# A nanobody against a TipAS antibiotic-recognition domain-containing protein

The target is a bacterial TipAS antibiotic-recognition domain-containing protein, possibly represented here by a single domain.

Target sequence: MPMAKRRRQPRRPREKSPTVSYTDPQGNVLELRERLSAATIAKIGEPPASHAASLEDAWARREEALFERLAVSWEISGLPLDDQKMLLGRYRMAAPDERAWVRRTIAEHLERHIPELT

Starting nanobody: QVQLVESGGGMVQPGGSLRLSCAASGFGSRPGFRSWVRRAPGKGPEWVSTIHLRLGGTNYADSVKGRFTISRDNAKNTLYLQMNSLKPEDTALYYCAAGSITGRLKHWGQGTQVTVSS

This is the structural model for those sequences.
Amino acid sequence: MPMAKRRRQPRRPREKSPTVSYTDPQGNVLELRERLSAATIAKIGEPPASHAASLEDAWARREEALFERLAVSWEISGLPLDDQKMLLGRYRMAAPDERAWVRRTIAEHLERHIPELT
Amino acid sequence: QVQLVESGGGMVQPGGSLRLSCAASGFGSRPGFRSWVRRAPGKGPEWVSTIHLRLGGTNYADSVKGRFTISRDNAKNTLYLQMNSLKPEDTALYYCAAGSITGRLKHWGQGTQVTVSS
């Protein structure tokens, strides 16, 4: 009697943070969390307050918070960065066209994977 | 072509109420944040309130908390500001403005005048 079909393994539960990778025109690879927790989505959906800084500064800090919450690793010229402090520091130092690419990439990622935040 | 058009301004006595509207067009399905900003005579712009159109999260300037309520009707593409317990210092030209989830405020309306005087 043929018994079990063991050829195909069931899908293993993924770790809590599945990711999606994106490659820029220079071949650098940014890895973003596929989803965020409901609590994080609610917090990001809160509008920034403009109490002490200009509106422009408040929105700039929100862009950094989005990057900080989403980014897992960033391979630049073959060298992976996966330390959160280094990732945020690299983003803050990014050239204007790199930052524009990251911003567009995050926008596309949210539309596809976290539409609650669009 | 994106457009924001404010209405509902006018003259009112201290303690009175007004409801401002902002009709939006041309934004498609990516609404993001909407803000009210005001400019009193001889002063620079002052942020009043912001709402996330999809998630409904709100925030307010301290000077208006408890008196003003921001809301939206997504089916009508219309943003509202309910202003209660109006004071002479609320006299200003009120603008609505739009920004994306990852960007800055880019689009502004023409403003609607609110005058609070005894």

The site combines helices and loops. The target's helices supply nonpolar side chains (I44, L55, W59, L66, I106) among charged ones (E56, R62, E63, R103, E111). Beside them lie the E46–H51 loop and the tail, P115–T118.

Numbering is sequential along each chain, not by an antibody scheme, and residues below are the nanobody's unless assigned to the target. All structures and outcomes are computed predictions, and none is an experimental measurement.

## Trial 1: R30H and T102V

Against the starting design, this pair likely ties on predicted binding and is not kept. In CDR1, H30 gives up the arginine's salt bridge to target E111. In CDR3, V102 sits more snugly than threonine against target R103, I106 and A107. The loss and gain may cancel.

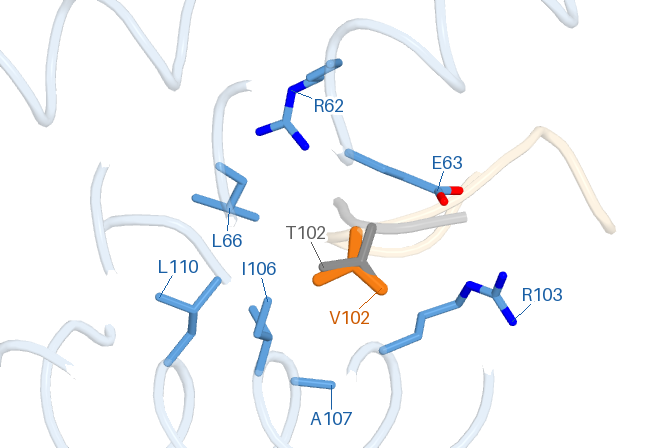
T102V near target R103, I106 and A107, with the old side chain gray, the new one orange and target residues blue. Dashes in these pictures mark polar contacts in a single prediction; only those that persist from model to model count as bonds in the text.

## Trial 2: G57F and R104L

Relative to the current lead, this variant reduces predicted binding. Beforehand, G57 in CDR2 grazes target P47, and R104 in CDR3 lies near target E56 and E63. Removing a positive charge beside those acids may hurt, but the variant cannot be placed reliably enough to tell.

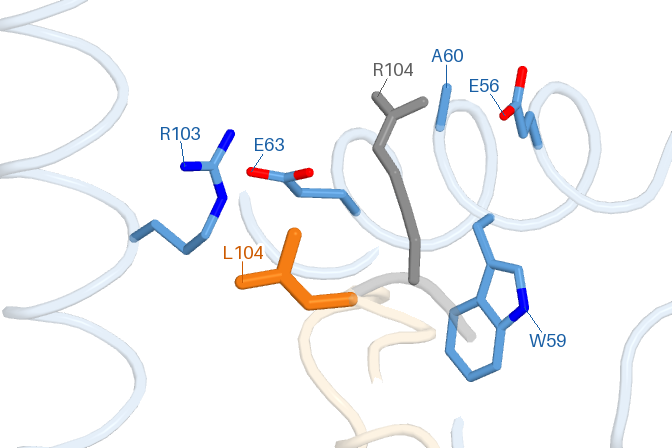
R104L near target E56, W59 and E63.

## Trial 3: G32H, L55K and T58M

These swaps amount to a large predicted setback. In the current lead, L55 of CDR2 rests on target E116, while G32 and T58 brush target T118 and P47, respectively. The variant has no trustworthy modelled position, so the cause remains open.

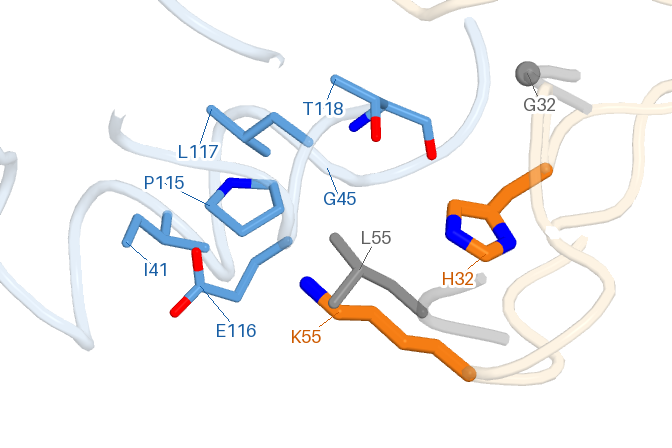
L55K and G32H beside target G45 and P115–T118.

## Trial 4: P31Q and G57L

Against the current lead, this pair likely wins on predicted binding by a wide margin, and both swaps are carried forward. Q31 lies against target T118 as proline did. L57 reaches target A42, G45 and E46, covering surface that glycine cannot, which is a plausible source of the gain, although neither swap is tested alone. In CDR3, T102 meets target A107 while I101 leaves target L110.

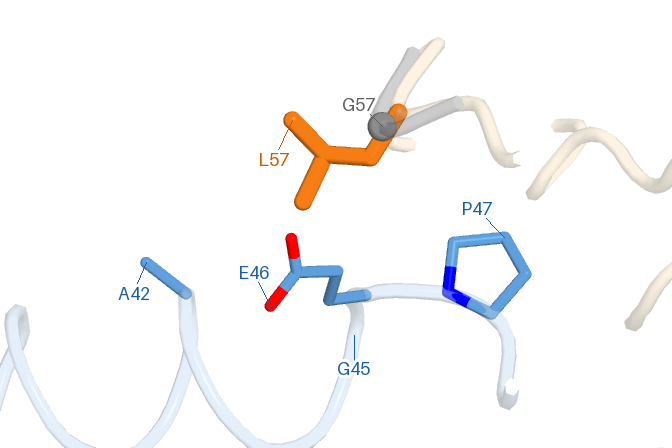
G57L beside target A42, G45, E46 and P47.

## Trial 5: F33V, T50I and T102N

The computed effect of these swaps is to reduce binding sharply. In the current lead, F33 of CDR1 and T50 of CDR2 both lean on target P47 and W59, and T102 meets target R103 and A107. Valine may be too short to replace the aromatic ring, but no dependable pose emerges to separate the effects.

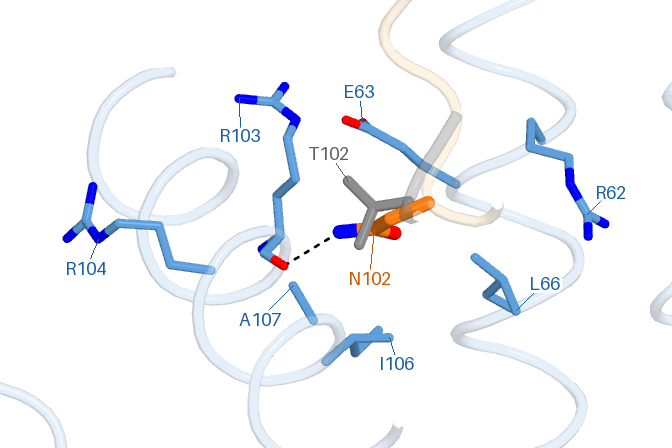
T102N near target R103, I106 and A107.

## Trial 6: G32S, F33D and H52E

The prediction for this trio is a large setback. Before the swaps, F33 contacts target P47, W59 and R62, and H52 in CDR2 contacts target G45 and L117. The new arrangement is uncertain, but stripping water from carboxylates on this largely nonpolar surface would probably be costly.

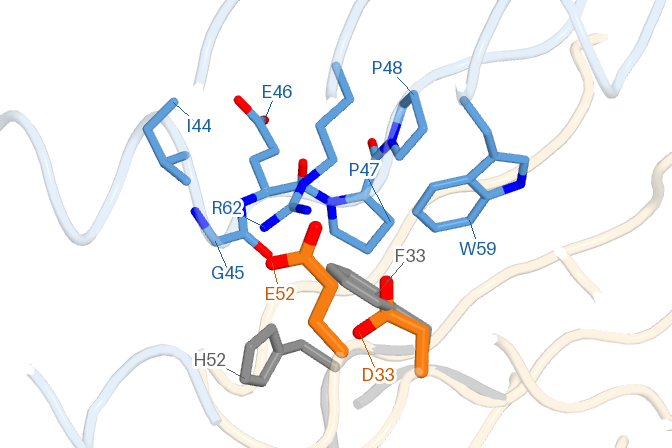
F33D and H52E, laid onto the earlier design's pose, near target G45, P47, W59 and R62.

## Trial 7: F33Y, R104S and L105K

Against the current lead, this set likely loses heavily on predicted binding. Y33 keeps a ring on target P47 and W59 and adds hydrogen bonds to the target's R62 and G45 backbone. However, S104 forfeits a salt bridge to target E63, and K105 abandons leucine's contact with target L55 and W59. These CDR3 losses may outweigh the new bonds, so tyrosine itself cannot be judged.

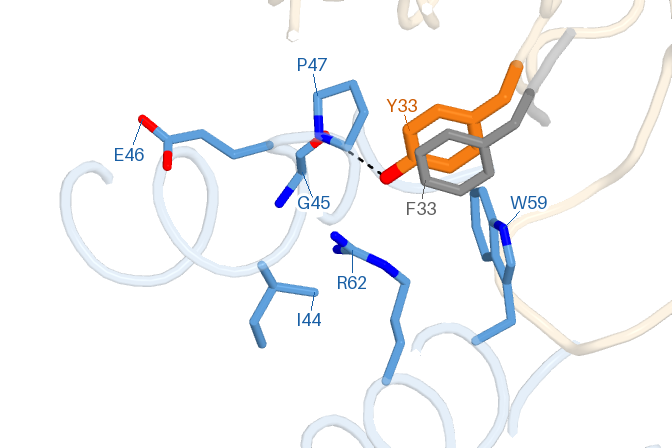
F33Y among target G45, P47, W59 and R62.

## Trial 8: G32S, H52N and G99N

This variant improves predicted binding and becomes the current lead. Where glycine only skimmed target T118, S32 hydrogen-bonds to it, including backbone to backbone. N52 trades histidine's packing for a hydrogen bond to the target's G45 backbone, and N99 in CDR3 newly reaches target W59. R30 also regains its salt bridge to target E111. Small polar side chains seem to suit these exposed backbone groups, though the credit belongs to the whole set.

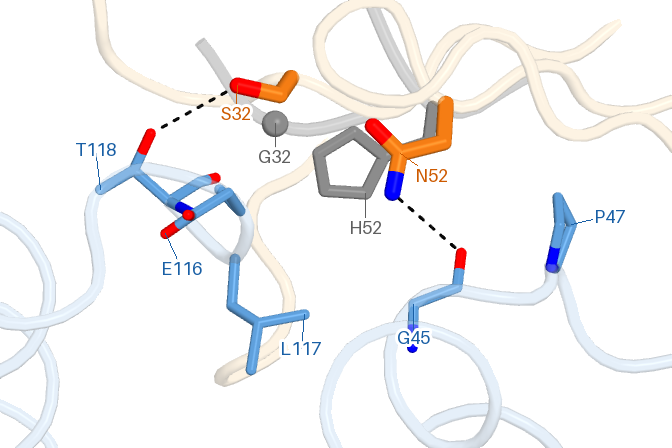
H52N and G32S near target G45, L117 and T118.

## Trial 9: I101H, T102A and K106R

These CDR3 swaps are a major setback in the prediction. I101 nestles among target I44, R62, L66 and L117, whereas the more polar H101 rests on target A107 instead. A102 loses threonine's close fit to target R103 and I106, and R106 finds no lasting partner. Vacating the nonpolar patch probably contributes.

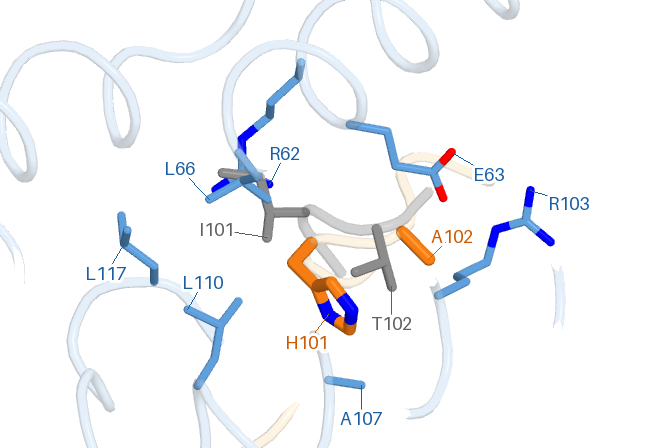
I101H and T102A near target R62, L66, R103, A107 and L117.

## Trial 10: R30K, L55M and T102S

Against the current lead, this combination likely loses much predicted binding. K30 preserves the salt bridge to target E111, and M55 adds target I41 to leucine's contacts. But S102, lacking threonine's methyl group, sits loosely by target R103 and I106, and S32 loses some hydrogen bonding to target T118. These modest changes do not fully explain the drop.

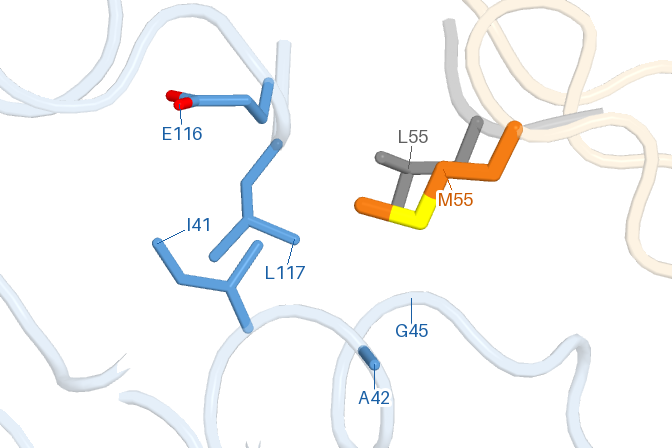
L55M beside target I41, G45 and E116.

## Trial 11: Q31T, F33L and T102L

The modelled effect here is a steep reduction in binding. T31 stays peripheral, and L102 shifts to target E63, L66 and A107, while neighbouring I101 leaves target I44 and L66. L33 loses the ring's contacts with target G45, P47 and W59, suggesting that hydrophobicity alone may not replace a flat aromatic face.

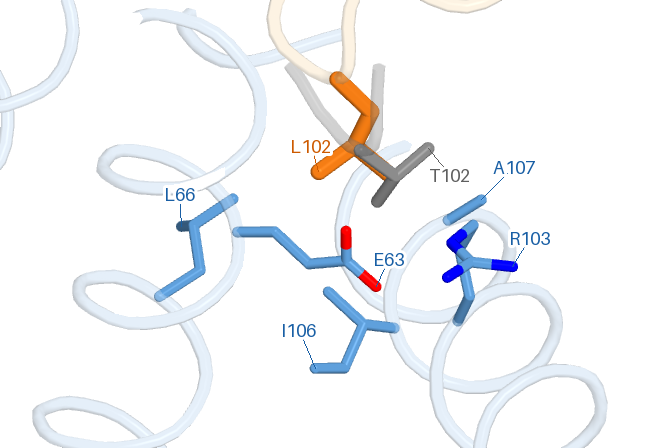
T102L among target E63, L66, R103, I106 and A107.

## Trial 12: R30N, F33Q and N52A

This set is a large predicted setback. N30 replaces the salt bridge to target E111 with a hydrogen bond, Q33 no longer lies firmly on target G45, P47 and W59, and the A52 side chain cannot bond to the target's G45 backbone. Any of these losses could contribute.

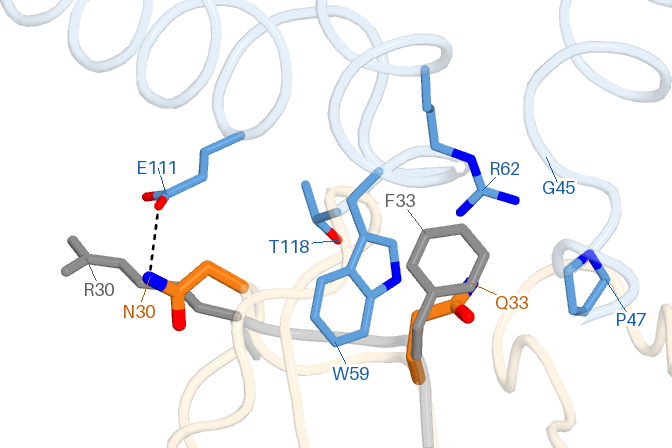
F33Q and R30N with target P47, W59, R62 and E111.

## Trial 13: R54K and L57P

Against the current lead, this CDR2 pair likely loses on predicted binding. K54 reproduces arginine's contacts with target P115, E116 and T118. P57 rests on target P47, leaving target A42 and E46. Elsewhere, S32 bonds less extensively to target T118 and T102 slips off target R103 and I106, which may account for the decline.

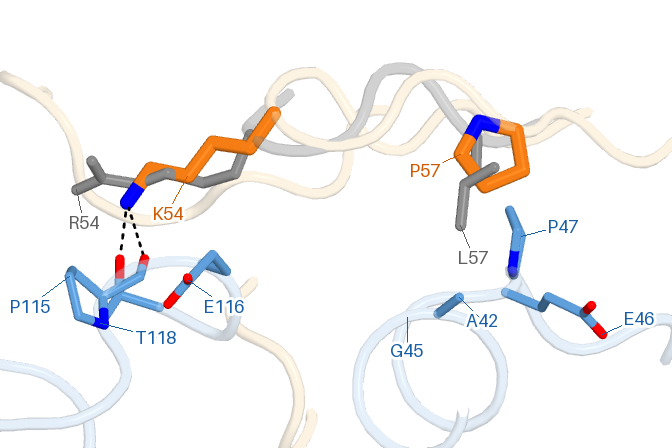
R54K and L57P near target A42, E46, P47, P115 and T118.

## Trial 14: R30Y and Q31L

This CDR1 variant greatly reduces computed binding. Y30 loses the salt bridge to target E111, L31 has no stable partner, and T102 disengages from target R103 and I106. The bridge alone seems an insufficient explanation, since trial 1 loses it and ties, though with closer packing at position 102.

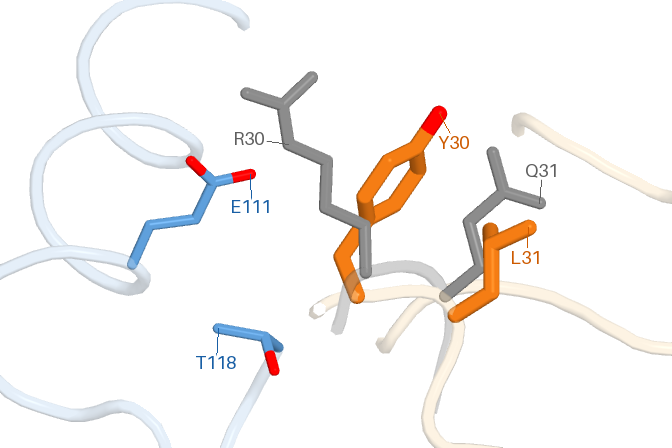
R30Y and Q31L with target E111 and T118.

## Trial 15: R54K, L57P and G103S

Together these swaps are a predicted improvement, and all are carried forward. K54 and P57 make the same contacts as in trial 13, which differs only in lacking G103S, so that swap turns the loss into a gain. Yet S103, like glycine, has no consistent target contact. Nearby, I101 gains target E63 and L105 gains target W59. Serine may restrain CDR3 in a useful shape, though the contacts cannot establish this.

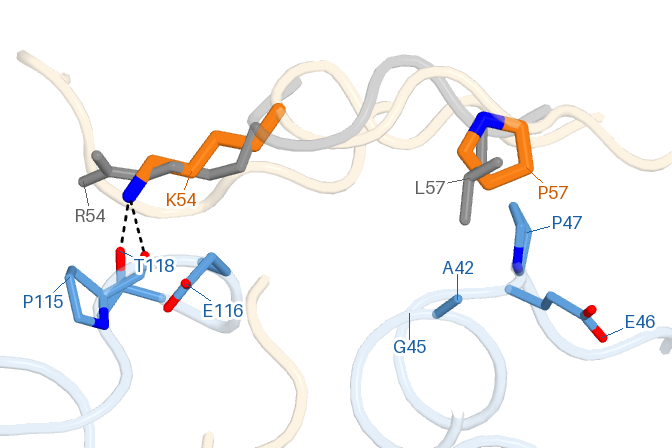
R54K and L57P beside target E46, P47, P115, E116 and T118.

## Trial 16: F33L, S100H and L105W

Against the current lead, this trio likely loses on predicted binding by a wide margin. L33 retains target W59 but not target G45 or P47, and H100 makes only glancing contacts. The bulkier W105 keeps target L55 but loses target W59, while R104's salt bridge to target E63 breaks. A poorer fit around that tryptophan is a plausible cause.

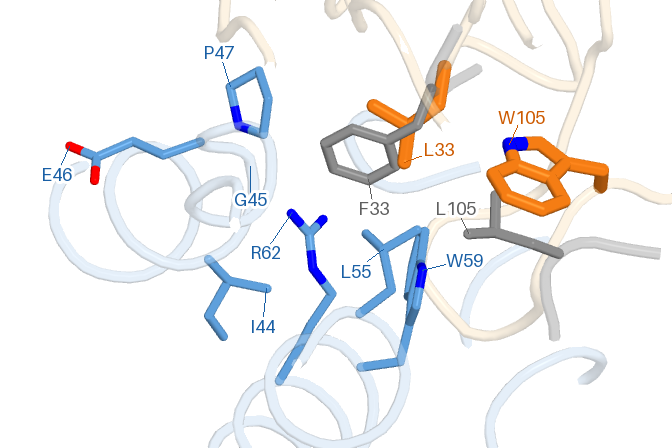
F33L and L105W around target G45, P47, L55 and W59.

## Trial 17: S32G, N59S and N99S

These swaps are expected to reduce binding substantially. G32 keeps the backbone pairing with target T118 but loses serine's additional bond. In CDR2, S59 bonds to the target backbone at P48 instead of P47, and S99 scarcely reaches target W59. Shortening these side chains may loosen several parts of the interface at once.

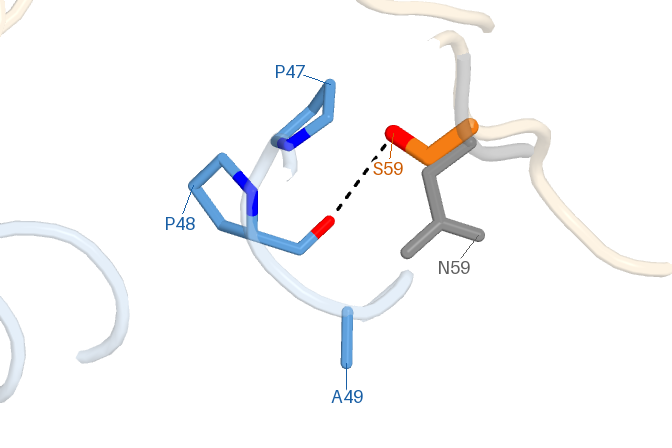
N59S beside target P47, P48 and A49.

## The resulting design

The best design is that of trial 15, predicted to bind far better than the start. It carries P31Q, G32S, H52N, R54K, G57P (by way of leucine), G99N and G103S, and its interface is modelled with confidence.

Final sequence: QVQLVESGGGMVQPGGSLRLSCAASGFGSRQSFRSWVRRAPGKGPEWVSTINLKLGPTNYADSVKGRFTISRDNAKNTLYLQMNSLKPEDTALYYCAANSITSRLKHWGQGTQVTVSS

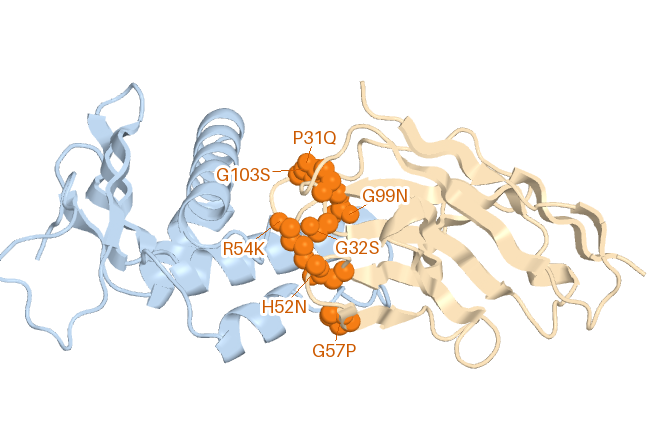
The whole final complex, with the target pale blue, the binder pale orange and side chains that differ from the start as orange spheres.

## What this target wants from a binder

The predictions favor a closely fitted nonpolar core. F33 spans target G45, P47 and W59; I101 lies against target I44 and L66; L105 covers target L55 and W59; and framework W47 meets target A49, S50 and L55. At position 102, a small branched side chain, threonine or perhaps valine, suits target I106 and A107.

Around that core, they favor hydrogen-bond donors facing the target's backbone: S32 to target T118, N52 to target G45, N59 to target P47, and lysine or arginine at 54 to target P115. Positive charges at 30 and 104 complement the target's E111 and E56/E63, respectively. Serine at 103 helps, apparently indirectly, at least alongside K54 and P57.

Because swaps come in groups, the cautions are tentative. The predictions argue against replacing F33, putting polar residues at 101 or 105, removing the charge at 104, and trimming the side chains at 32, 52, 59, 99 or 102.